The target is the type III secretion low calcium response chaperone LcrH/SycD from Variovorax.

Target sequence: MTSLHSGAERAPNVPAAPDAPGNLDTLLRDLQERVRTVTQRLSEPQLNSIYSAAYNLLQQGAPDRAARMFDMLIGLRPDRARYWHAAGICRRRQEEFAIAVEAFGRAFELDPAFLDCGLMQAESMLLMQRRAEAAQVLDRVEAMAREQGNGPAMARAEGLRELIKGPKA

Starting nanobody, numbered sequentially along the chain: QVKLQESGGGLVQPGGSLRLSCASSVPLNPDWTMGWYRQAPGKQRELVAGITGYRFTYYADSVKGRFTISRDDAKNTVFLQMNSLTTEDTAVYYCNAVNTIYGGYPQYWGQGTQVTVSS

All structures and outcomes here were computed rather than measured, with each gain or loss reflecting how a structure prediction model rated that variant's interface.

The first step combined V98→E and Y102→L in the nanobody's CDR3, and the pair ranked higher than the start. Position 98 had no consistent contact with the target as either residue. Y102 had rested against target Y51 and Y55, while the smaller leucine kept only Y55. Next door, binder I101 gained contacts with target F70 and A86, though CDR2 lost a little contact. The loop may have settled better, but neither change can be credited alone. This became the working design.

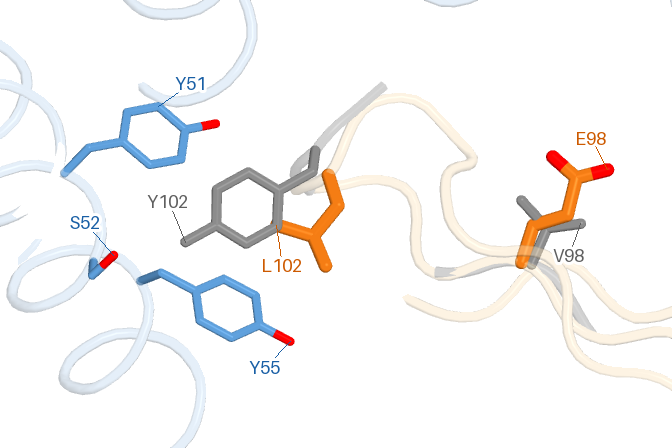
Y102→L and V98→E near target Y51, S52 and Y55, with old side chains in gray, new ones in orange and target residues in blue. The close-ups each come from a single predicted structure, whose polar contacts are dashed; the text follows the consensus of the predictions, so the two can differ.

Pairing Y54→I in CDR2 with T100→S in CDR3 gave a large predicted loss. Y54 had hydrogen-bonded to the backbone of target R92 and lain against R92 and L127, while T100 touched target M120. The variant could not be placed reliably on the target, so there were no new contacts to interpret. Both changes were dropped.

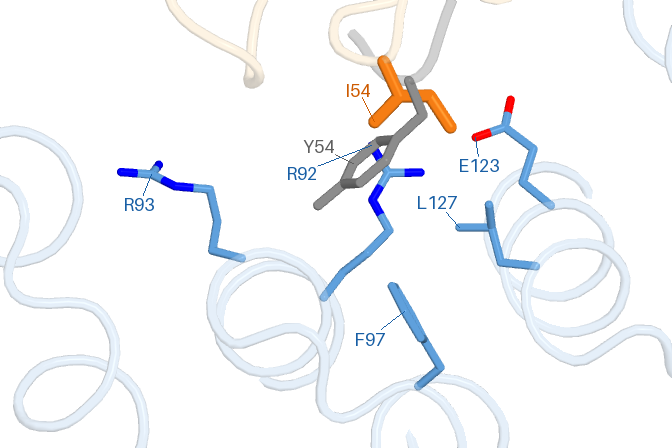
Y54→I beside target R92, R93, F97, E123 and L127.

Y54→V with F56→A, both in CDR2, ranked far lower. The F56 ring had covered target L127, L160 and L163, along with E123. Removing two aromatic rings at once plausibly cost much of the loop's buried surface, although no dependable binding mode emerged to confirm it. The working design stood.

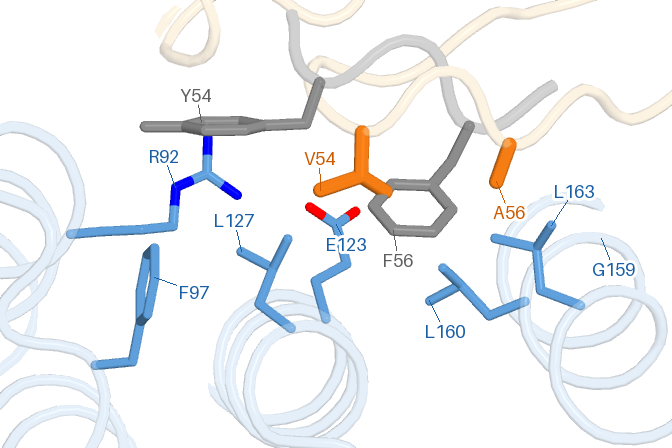
Y54→V and F56→A among target R92, F97, E123, L127, L160 and L163.

Next came T52→K and Y58→W in CDR2, which ranked lower and were not kept. The tryptophan met the same target residues as the tyrosine, A155 and R156. T52 had only grazed target E123 and R156, whereas lysine reached M120 and brought its positive charge close to that of R156. Binder Y54 also lost its hold on target R92 and L127. Repulsion or crowding could have disturbed the loop, but the two changes were not separated.

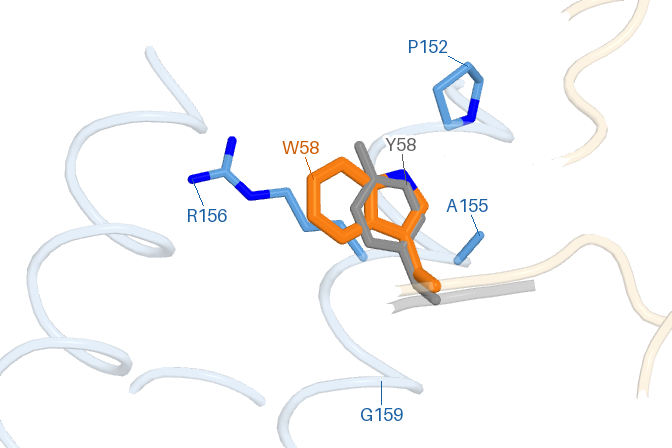
Y58→W beside target P152, A155, R156 and G159.

F56→L on its own produced a large predicted loss and was discarded. The model no longer found a convincing arrangement for the complex. Leucine is hydrophobic too, so the target's leucine patch seemed to favor something more particular, perhaps the broad, flat face of a ring.

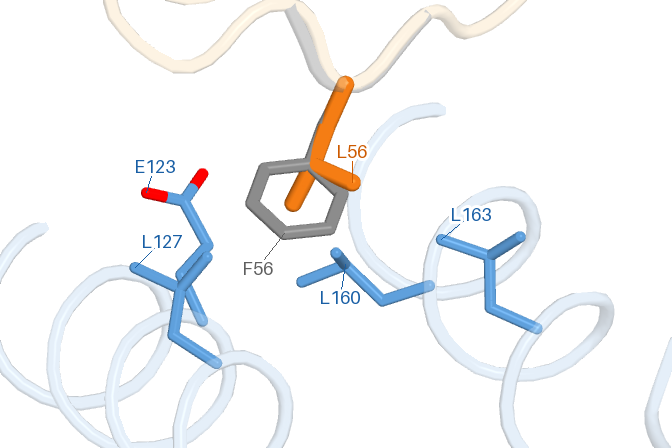
F56→L laid onto the earlier design's pose, with target E123, L127, L160 and L163.

In CDR1, D31→H ranked far below the working design and was set aside. The aspartate had formed a salt bridge with target R93. Histidine is mostly neutral and cannot reproduce that charge pairing, which may be why the docking became uncertain.

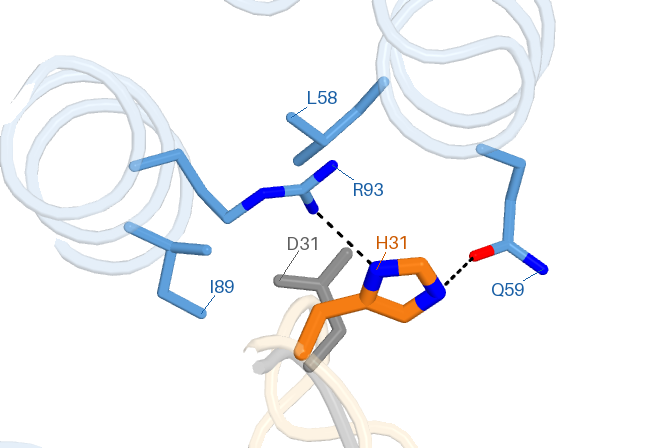
D31→H near target L58, Q59, I89 and R93.

D31→W at the same position also brought a large predicted loss, again without a trustworthy placement. Tryptophan can stack against arginine, but that possibility did not appear to make up for the salt bridge to target R93. The aspartate stayed.

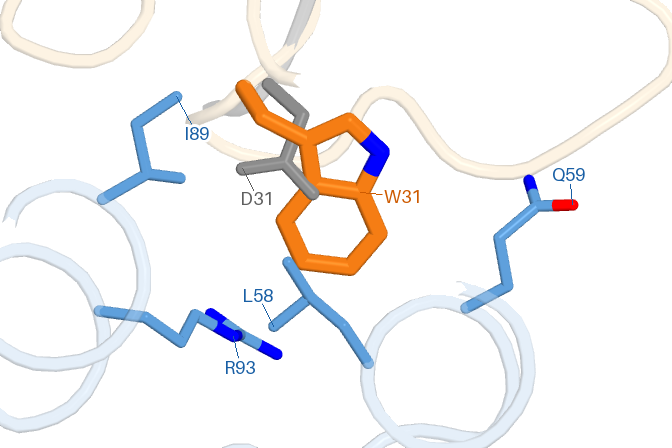
D31→W with target L58, Q59, I89 and R93.

The CDR2 changes Y54→N and Y59→H together ranked much lower and were left behind. Binder position 59 only brushed target A155, before and after. N54 hardly reached target R92, giving up the tyrosine's hydrogen bond and its contact with L127. That made position 54 the likelier cause, though the pairing left it unproven.

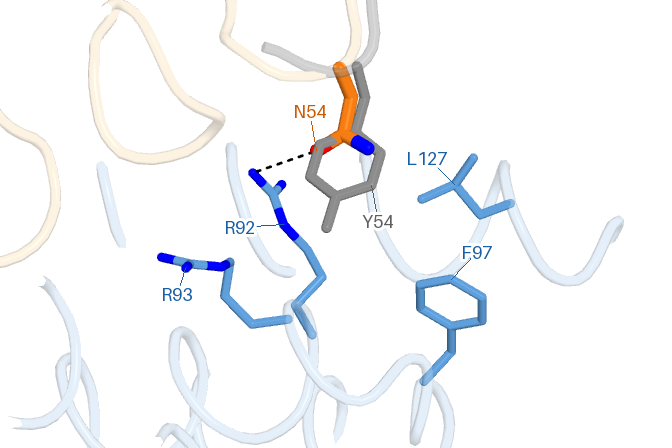
Y54→N near target R92, R93, F97 and L127.

With L102→M in CDR3, the ranking was essentially unchanged. Methionine kept the contact with target Y55 and extended to Y51, as the original tyrosine had. Reaching Y51 apparently added little, and leucine remained in the working design.

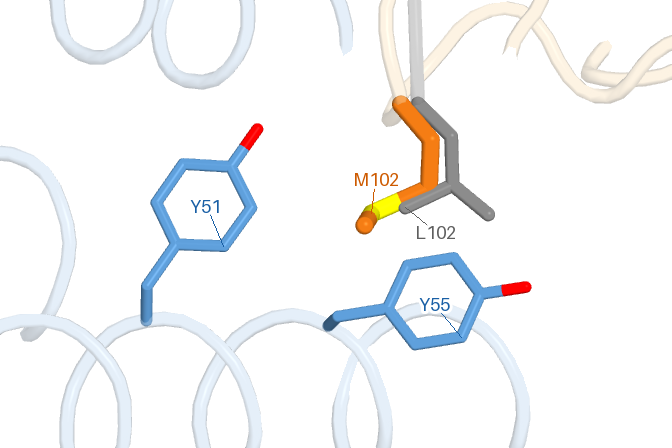
L102→M beside target Y51 and Y55.

For D31→N in CDR1, the result was a large predicted loss. Asparagine is nearly the same shape as aspartate, and it hydrogen-bonded to target Q59 and R93, but the salt bridge was gone. Binder I101 also slipped away from target F70 and A86. Alongside the histidine and tryptophan results, this pointed to the negative charge as the important feature. D31 was retained.

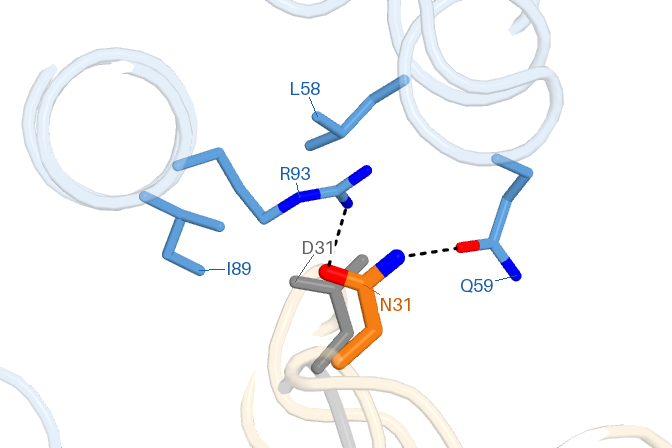
D31→N among target L58, Q59, I89 and R93.

N99→D in CDR3 ranked higher. The asparagine had scarcely met target Y55, while the aspartate sat against it and made a hydrogen bond, plausibly because a carboxylate is a strong acceptor for a tyrosine hydroxyl. In CDR1, N29 gained a hydrogen bond to target Q59, and D31 drew against target I89 and R93. Binder I101 lost target F70 and A86 here too, so those contacts were evidently not essential. The working design took on D99.

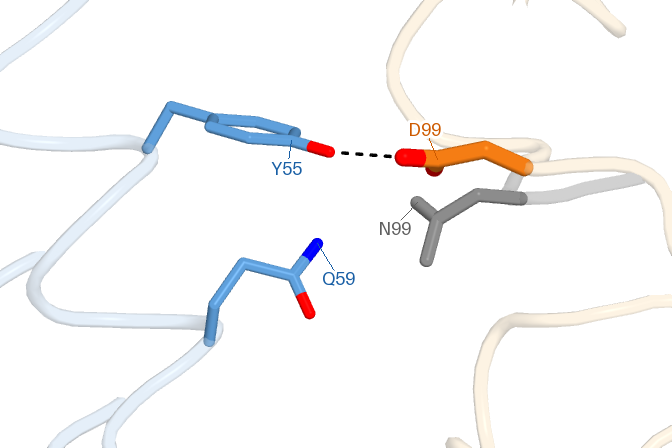
N99→D next to target Y55 and Q59.

One position along, T100→D gave a predicted gain and was carried forward. It preserved the threonine's backbone hydrogen bond to target H85 and its contact with M120, and added a salt bridge to target R92. Binder D31 now paired with R92 as well. I101 regained target F70 and A86 while leaving L58, and binder Y54 came away from target L127. The gain probably came from better charge matching around the target's adjacent arginines.

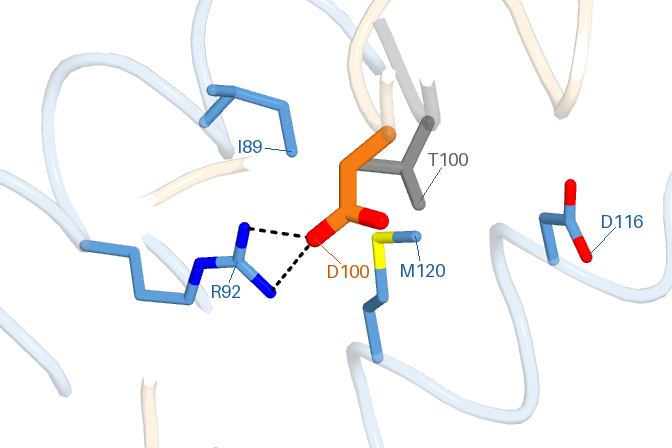
T100→D with target I89, R92, D116 and M120.

Back in CDR2, F56→G ranked lower and was not adopted. Glycine left the target's leucines without the ring and offered a backbone hydrogen bond to E123 instead. Binder T52 also bonded to E123 and Y54 reached target F97, but the framework salt bridge from K64 to target E162 was lost. The new contacts apparently did not replace the hydrophobic ones. The contacts do not explain why glycine cost less than leucine had, though the working design differed by then.

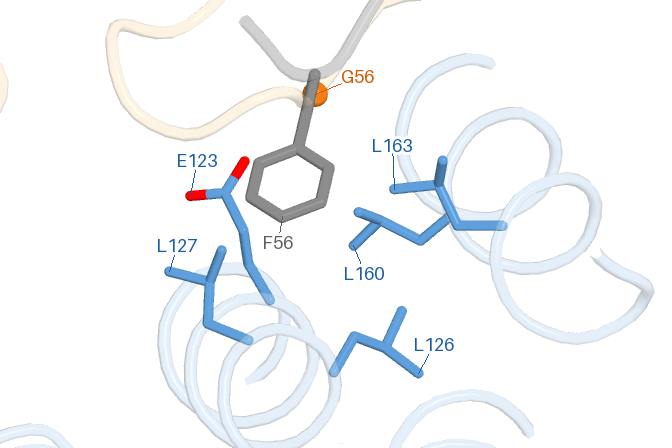
F56→G facing target E123, L126, L127, L160 and L163.

Y54→D led to a predicted loss, so the tyrosine stayed. Its contact with target R92 was exchanged for a salt bridge, while binder D31 and I101 picked up contacts with target R93 and L58, respectively. Since R92 already paired with binder D31 and D100, another acid may have added less than the ring had provided.

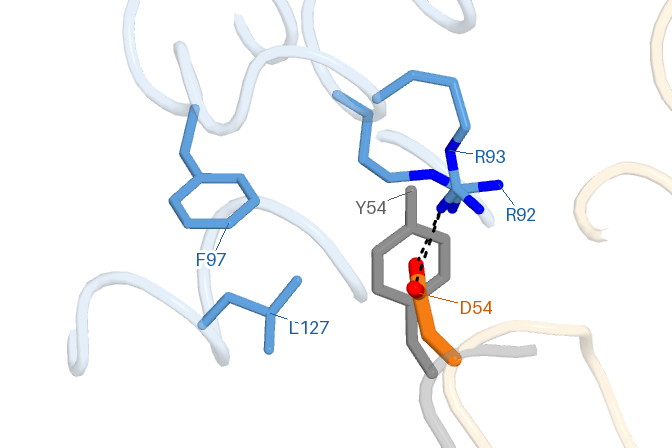
Y54→D beside target R92, R93, F97 and L127.

T52→I together with Y58→H in CDR2 ranked far lower, and neither was kept. T52 had been only lightly in touch with target E123 and R156, while Y58 lay against A155 and R156. The predicted complex was too uncertain to show whether extra bulk at 52 or the smaller, more polar ring at 58 was responsible.

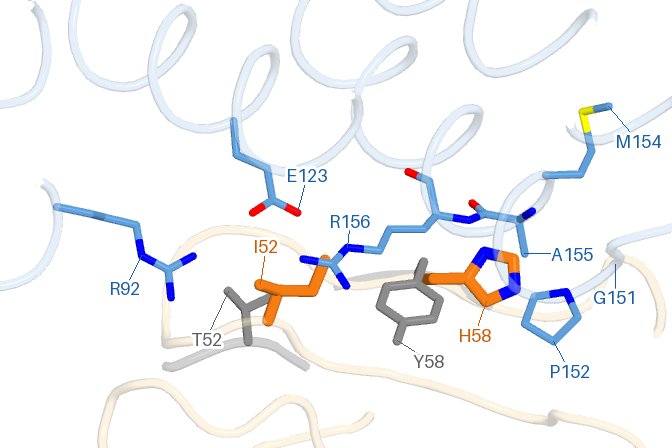
Y58→H and T52→I laid onto the earlier design's pose, with target residues including E123, P152, A155 and R156.

The best design overall carried V98→E, N99→D, T100→D and Y102→L, all in CDR3. It ranked far higher than the start and had a confidently predicted interface.

Final sequence: QVKLQESGGGLVQPGGSLRLSCASSVPLNPDWTMGWYRQAPGKQRELVAGITGYRFTYYADSVKGRFTISRDDAKNTVFLQMNSLTTEDTAVYYCNAEDDILGGYPQYWGQGTQVTVSS

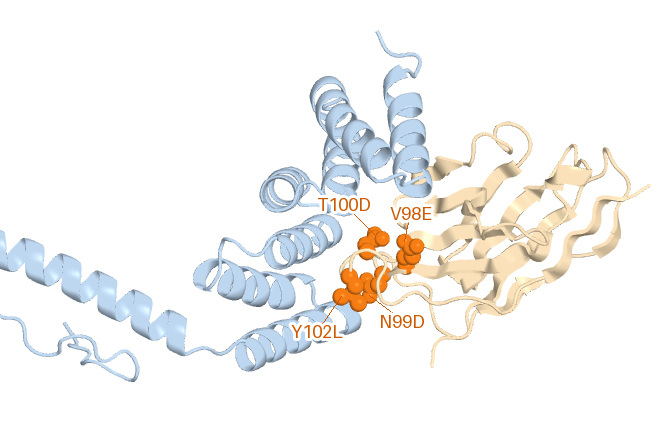
The whole final complex, with the target in pale blue, the binder in pale orange and the side chains that differ from the start as orange spheres.

For this target, the predictions favored well-placed acids alongside preserved aromatic rings. Target R92 and R93 were best served by aspartates at binder positions 31 and 100, and target Y55 by a hydrogen-bonding aspartate at 99. In CDR2, the preference was for F56 over target L127, L160 and L163, and for Y54 against R92. Y58 against target A155 and R156 also looked worth keeping, although it was only changed together with position 52.

Binder I101 supplied hydrophobic contact with target Y55, F70, A86 and I89, and framework K64 paired with target E158 and E162, but neither was varied. Position 102 accepted leucine or methionine about equally, and the contribution of E98 remained unresolved.

The predictions argued against removing the charge at 31, replacing the rings at 54 or 56 with smaller side chains and, more tentatively, enlarging 52, particularly with a positive charge near target R156. New hydrogen bonds or salt bridges looked most useful where they added to existing contacts without sacrificing a ring or a charge pair.